User: How can a nanobody grip a site that mixes acidic side chains, an arginine and patches of hydrocarbon? The target is an MYM-type domain-containing protein from Ligilactobacillus salivarius.

Target: MMVEKNKFCKNCGKEIVNKYYYLDEDLLDKEKVFCSINCLFRNMLKTGKIEEITVKDYCKDGLSAICKSCNKEYFASDNELRKNKKLIVDRNGNEFCNADCCIDYYINTDEIILGRI

Starting nanobody: EVQLVESGGGLVQPGGSLRLSCAASGRADRIRVMAWYRQAPGKGRELVAGITDDGRTDYADSVKGRFTISRDNAKNTLYLQMNSLRPEDTAVYYCAAQAIFGPNDDFSRPESYPYWGQGTLVTVSS

Predicted complex (target, then binder):
Amino acid sequence: MMVEKNKFCKNCGKEIVNKYYYLDEDLLDKEKVFCSINCLFRNMLKTGKIEEITVKDYCKDGLSAICKSCNKEYFASDNELRKNKKLIVDRNGNEFCNADCCIDYYINTDEIILGRI
Amino acid sequence: EVQLVESGGGLVQPGGSLRLSCAASGRADRIRVMAWYRQAPGKGRELVAGITDDGRTDYADSVKGRFTISRDNAKNTLYLQMNSLRPEDTAVYYCAAQAIFGPNDDFSRPESYPYWGQGTLVTVSS
Repeated sequence: MMVEKNKFCKNCGKEIVNKYYYLDEDLLDKEKVFCSINCLFRNMLKTGKIEEITVKDYCKDGLSAICKSCNKEYFASDNELRKNKKLIVDRNGNEFCNADCCIDYYINTDEIILGRI
Repeated sequence: EVQLVESGGGLVQPGGSLRLSCAASGRADRIRVMAWYRQAPGKGRELVAGITDDGRTDYADSVKGRFTISRDNAKNTLYLQMNSLRPEDTAVYYCAAQAIFGPNDDFSRPESYPYWGQGTLVTVSS
């Protein structure tokens, strides 16, 4: 008999009763599932799959950053507001404006997968 | 994208020395962490040494005192100086790279490296 075991969110511990999310790279790890995109994103930060870093710190030495999702560009020479903004960077060096841009990219490239109980 | 190409492997006698190089190209200026891994026949891939862009290093216990990792950030090139080579060092040596470093400064997690070279064979025998 095939019996689906109860699933629990790896980030918050809440029992999953309907839909859940996981990273495609973690497909074989049945315990790395999340009850929401937000919980998945928090876990990506916690485990170092992504990093928050200011434009000032990231773009030092004259480099620029280009958001992989929306193509907005950032420079170390930007004004005070823009250079204090935090970007998201992943292990591949993809750069994102914020969590929403990162999440949109990961969904659109099938890096984040929706599962159902 | 980042491309990694290793060179410098070959046949060497026990006690000899060899220097490996790994040239990084593409968006290599964003690479924070580089590492050497090796895989001996019939064994898993293991960390040899890792280095960050700001010069922090770590070594496998089996190579401490004999191997030296270094990098030239201007040339985007990683090096491994291997001295006092032993037959046990025989393996395919791989260069690996990633754009961020995890919160625990752990060089020894191969799943964290999206970029790998093709490998260079080092054979230590009489």

Reply: It has to meet both kinds of charge while fitting the surface between them. With each chain numbered sequentially, binder CDR1 starts by pairing R27 and R30 with target E95, and R32 with target E51. CDR3 gathers around target R91 and N92, with binder I100 also reaching target I50 and V89. All structures and binding changes here are computed, and none is confirmed by measurement.

User: I'd welcome your opinion on whether A99V pushes the binder's affinity up or down.

Reply: Down, by prediction. A99 in CDR3 rests against target R91, and their backbones share a hydrogen bond. Valine yields no reliable bound structure, so crowding by its branched side chain is only an inference. The starting design remains the parent, the best design so far, on which each trial builds.

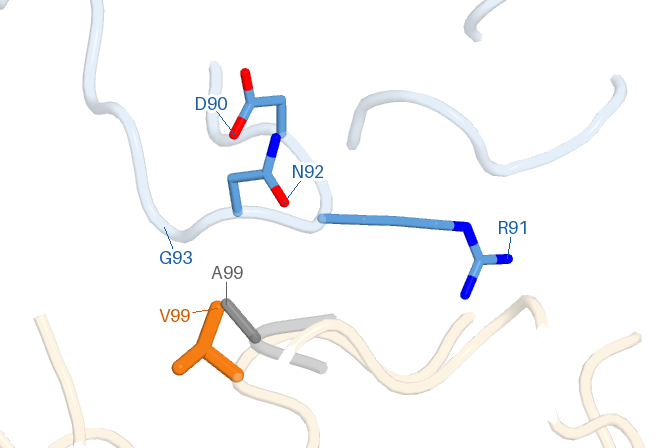
Binder mutation A99V, with the old side chain gray, the new one orange, and target D90, R91, N92 and G93 blue. Dashes in these pictures mark polar contacts in a single prediction; the text follows the consensus of the predictions, so the two can differ.

User: Predict the direction in which S112N shifts affinity for the target.

Reply: Upward; predicted affinity rises. In CDR3, asparagine gives up serine's hydrogen bond to target R91 but still leans on it. Meanwhile, binder Q98 gains a hydrogen bond and D105 a salt bridge to that arginine, so the benefit may come from the loop settling differently. S112N is carried forward.

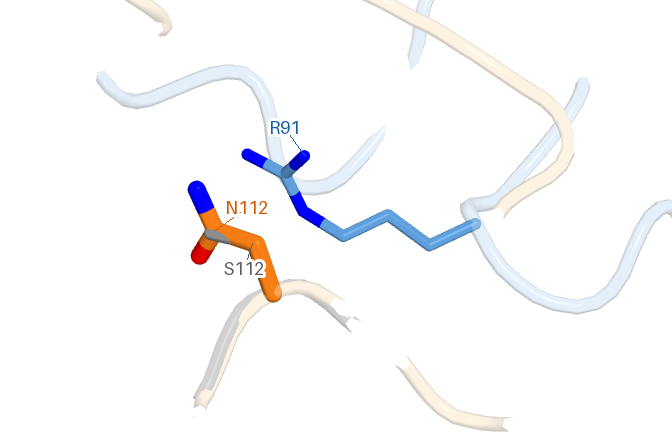
S112N beside target R91.

User: If we introduce A99Q, should we expect the binder to improve?

Reply: No, expect a large decline. The binder can no longer be placed with confidence. Alanine sits where the two backbones meet at target R91, and a long polar side chain probably has no room there.

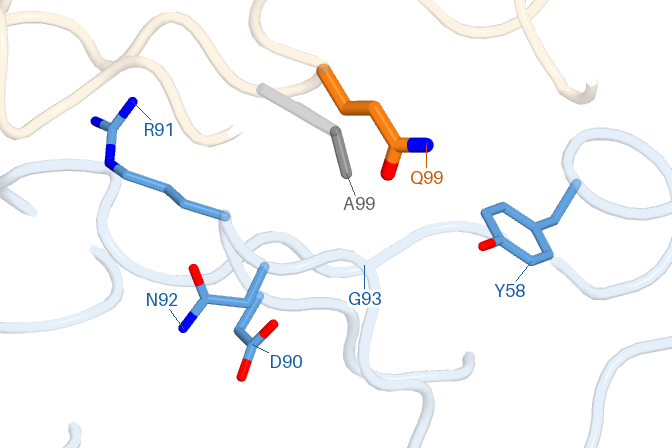
A99Q with target Y58 and D90 through G93.

User: What's the verdict on A99V now that the parent carries S112N?

Reply: Unfavourable, with much weaker predicted binding. Again, no dependable structure shows what becomes of the backbone bond to target R91. The asparagine apparently does nothing to make valine acceptable, and A99 stays.

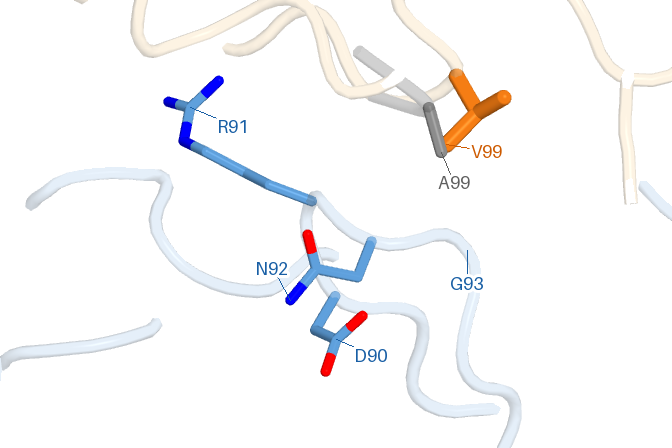
A99V near target D90, R91, N92 and G93.

User: Does I100Y push affinity up or down?

Reply: Far down, in the prediction. This CDR3 isoleucine nestles among target I50, E51, V89, D90 and R91; even charged residues offer carbon atoms to pack against. Tyrosine leaves the binding arrangement uncertain, perhaps because its broad, rigid ring cannot fit that space.

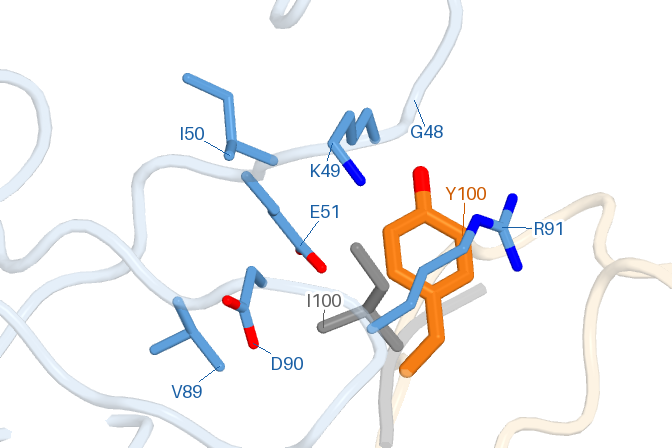
I100Y among target I50, E51, V89, D90 and R91.

User: Predict which way D29Q shifts affinity.

Reply: Upward; affinity is expected to rise. The CDR1 aspartate only grazes target L63, whereas glutamine lies against it. Binder R30 also gains a salt bridge to target D61 and a hydrogen bond to the L63 backbone. A longer, neutral side chain plausibly suits the leucine and nearby acid better. D29Q joins S112N in the parent.

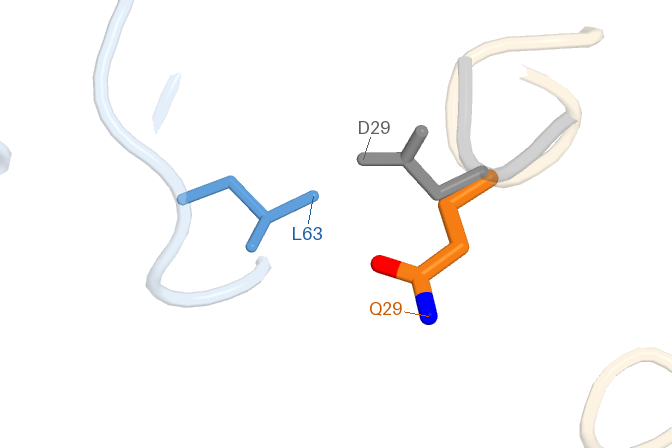
D29Q beside target L63.

User: Should we expect an improvement from Q98A?

Reply: Yes, improvement is expected. Alanine loses this CDR3 glutamine's hydrogen bond to target R91 and scarcely reaches it, while the backbone of binder E111 picks up a bond to that arginine. Trimming the side chain may let R91 sit more comfortably. Q98A is kept as well.

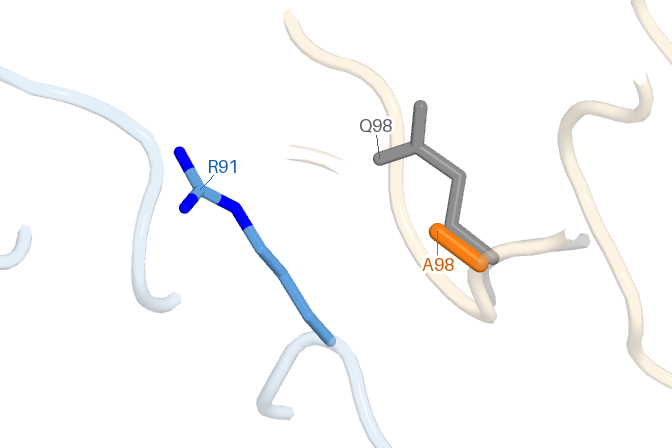
Q98A beside target R91.

User: What's the verdict on E111S?

Reply: Neutral. Predicted binding is about the same. Both residues hydrogen-bond to target R91 through the CDR3 backbone, which may be why the negative side chain is dispensable. The parent keeps E111.

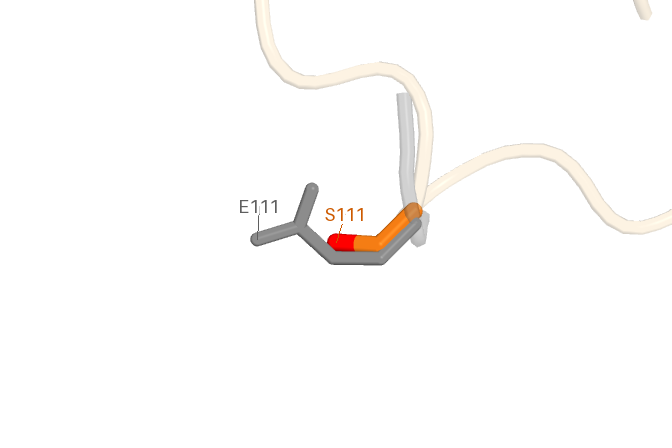
E111S, with no target residue close enough to be drawn.

User: In your opinion, does I100V move affinity up or down?

Reply: Down, as modelled. Valine still touches target E51, V89, D90 and R91 but loses I50. Hydrogen bonds from binder R27 to target G93 and from binder E111 to target R91 also disappear. Isoleucine's one extra carbon seems to complete the fit, and it stays.

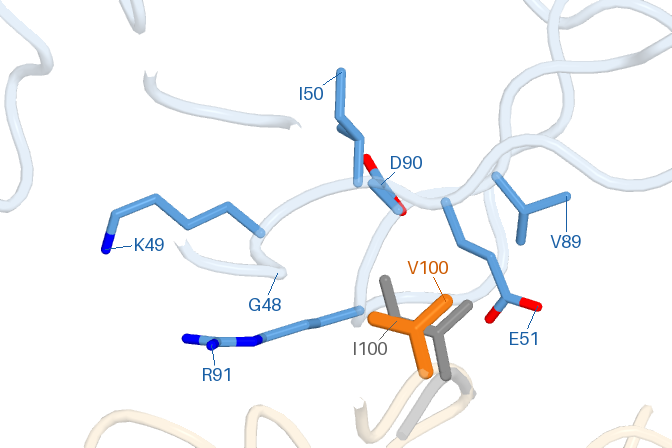
I100V with target I50, E51, V89, D90 and R91.

User: Predict the direction for A99L.

Reply: Downward; predicted affinity drops sharply. Alanine's backbone pairing with target R91 gives way to a complex too uncertain to interpret. Since nonpolar leucine and valine suffer along with polar glutamine, size is a likelier cause than polarity.

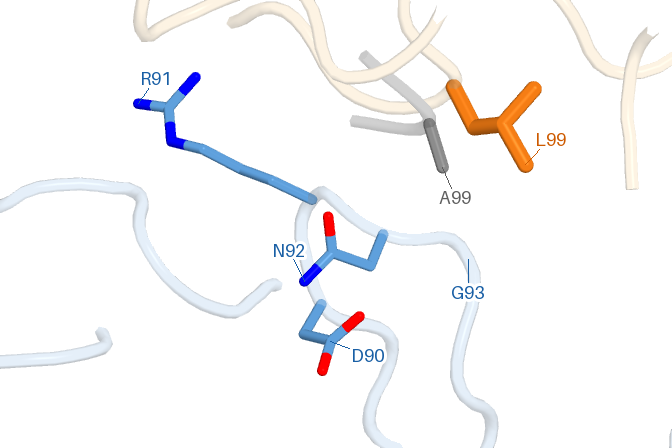
A99L near target D90 through G93.

User: If we introduce I100K, should the binder improve?

Reply: No, expect a steep decline. No trustworthy arrangement replaces isoleucine's packing. Target E51 and D90 might look inviting to lysine, but it would probably have to bury its charge near target I50 and V89, at the cost of shedding water.

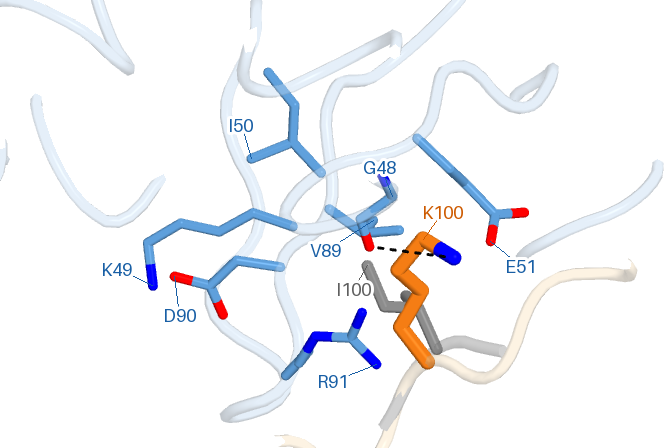
I100K among target I50, E51, V89, D90 and R91.

User: What's the verdict on D105N?

Reply: Neutral, with computed binding essentially unchanged. In this parent, D105 in CDR3 only brushes target T47, G48 and R91, and its earlier salt bridge is absent. Asparagine makes no lasting contact, so there seems little to lose. D105 remains.

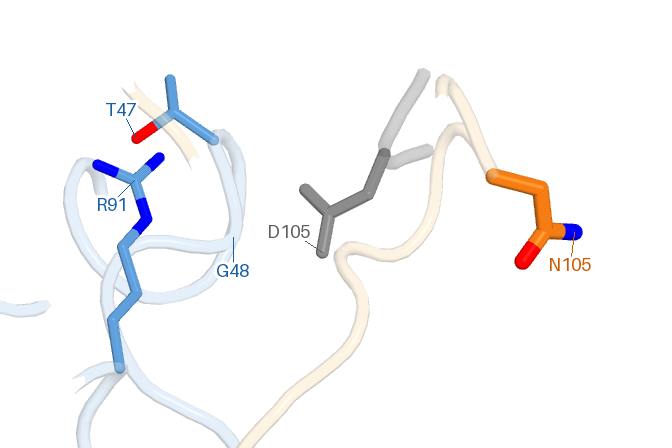
D105N with target T47, G48 and R91.

User: Would you say R27K pushes affinity up or down?

Reply: Neither direction, the prediction suggests. Lysine preserves both of this CDR1 arginine's contacts, the salt bridge to target E95 and the hydrogen bond to the target G93 backbone. Either long, positive side chain appears to serve, and the parent keeps R27.

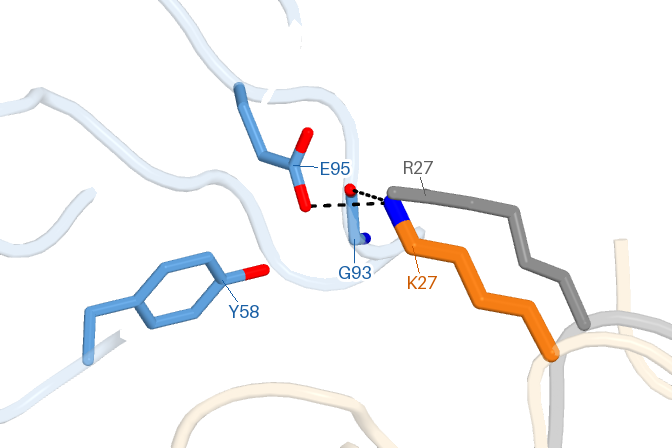
R27K with target Y58, G93 and E95.

User: Predict how I100H shifts affinity.

Reply: Downward; modelled affinity falls a long way. Histidine makes hydrogen bonds with target E51, R91 and the G48 backbone, but stops packing against I50, V89 and D90. Binder E111 also loses its bond to target R91. The new polar contacts seem a poor exchange for isoleucine's hydrophobic fit.

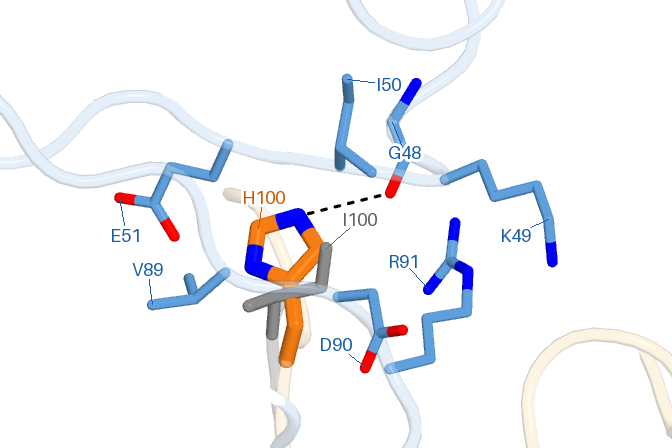
I100H with target G48, I50, E51, V89, D90 and R91.

User: Should we expect R32L to improve the binder?

Reply: No, expect a decline. R32 in CDR1 forms a salt bridge with target E51, while the shorter, uncharged leucine finds no stable partner. Losing that charge pair is the likely cost, and R32 stays.

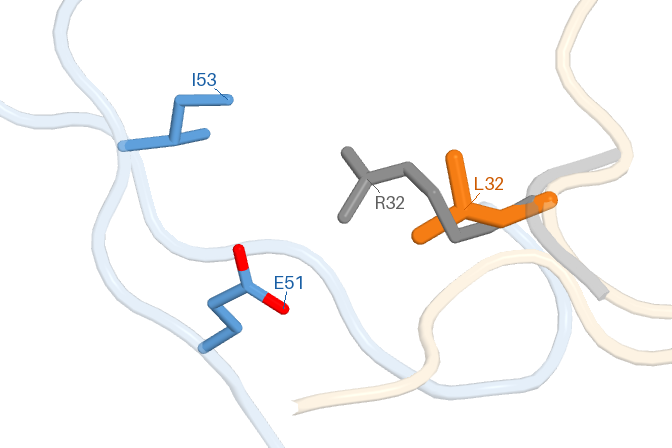
R32L near target E51 and I53.

User: What's the verdict on N104G?

Reply: Neutral. Predicted binding holds about level, and the parent is unchanged. Neither residue at this CDR3 position keeps contact with the target. The backbone bond from binder E111 to target R91 vanishes here too, which suggests that its loss alone does not explain the declines in other trials.

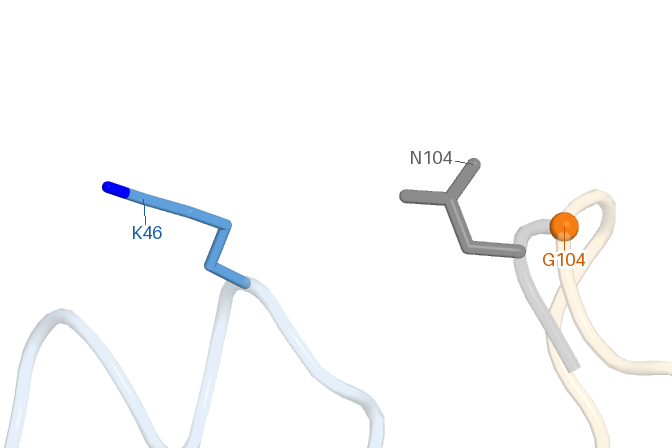
N104G near target K46.

User: I'd welcome your view on whether R30H sends affinity up or down.

Reply: Down, according to the prediction. R30 in CDR1 forms salt bridges with target D61 and E95 and hydrogen bonds with the backbones of Y58, L63 and S64. Histidine keeps the packing against Y58 and L63 and the S64 bond, and adds a bond to the Y58 side chain. Both salt bridges and two backbone bonds go, as does the bond from binder E111 to target R91. Short and mostly neutral, histidine probably cannot span so many partners.

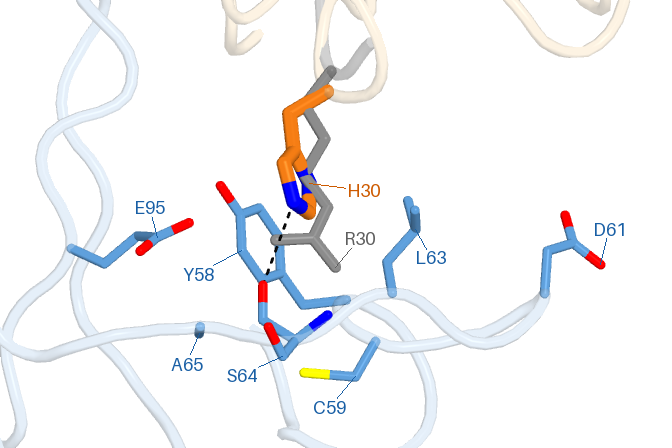
R30H with target Y58, D61, L63, S64 and E95.

User: Predict the direction in which Q29W shifts affinity.

Reply: Downward; affinity is predicted to drop. Tryptophan rests on target L63 just as glutamine does, so the contacts do not explain the difference. The parent keeps Q29.

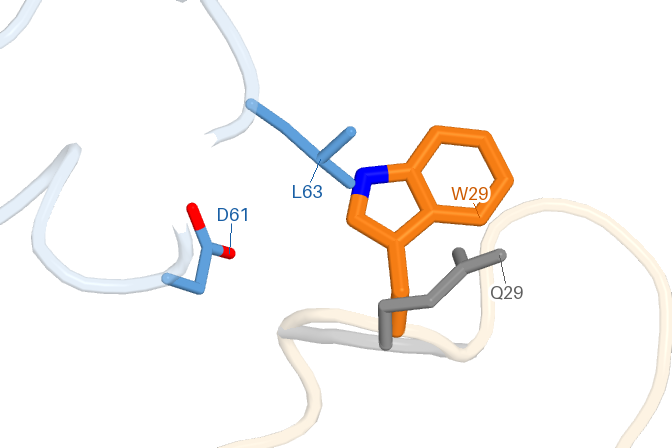
Q29W beside target D61 and L63.

User: Which design ranks highest overall?

Reply: The one carrying D29Q, Q98A and S112N. Its predicted binding is far better than the starting design's, with moderate confidence in the modelled interface. In this structure, binder N112 both lies against target R91 and hydrogen-bonds to it.

Best design: EVQLVESGGGLVQPGGSLRLSCAASGRAQRIRVMAWYRQAPGKGRELVAGITDDGRTDYADSVKGRFTISRDNAKNTLYLQMNSLRPEDTAVYYCAAAAIFGPNDDFSRPENYPYWGQGTLVTVSS

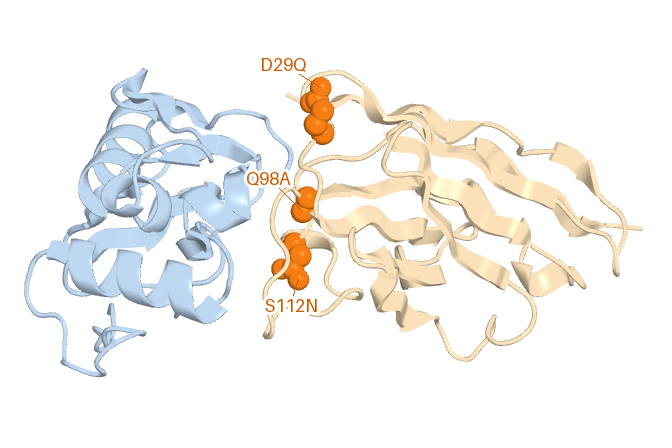
The whole final complex, with the target pale blue, the binder pale orange and the side chains changed by D29Q, Q98A and S112N as orange spheres.

User: What does this target want from a binder?

Reply: The predictions favour a closely fitted CDR3 around target R91. Binder position 99 does best with a small alanine, where the backbones pair, and position 100 with isoleucine, which reaches target I50 and V89. Alanine is preferred over glutamine at 98 and asparagine over serine at 112. Binder P114 and Y115 cover target N92, though no trial tests them.

In CDR1, the predictions favour long, positive side chains facing the target's acids: R30 for target D61 and E95, R32 for target E51, and arginine or lysine at 27 for target E95. At binder position 29, glutamine against target L63 outranks both aspartate and tryptophan.

The mutations tried at binder positions 104, 105 and 111 make little predicted difference. What to avoid is enlarging A99, replacing I100 with something shorter, aromatic or charged, and giving up the salt bridges of R30 or R32.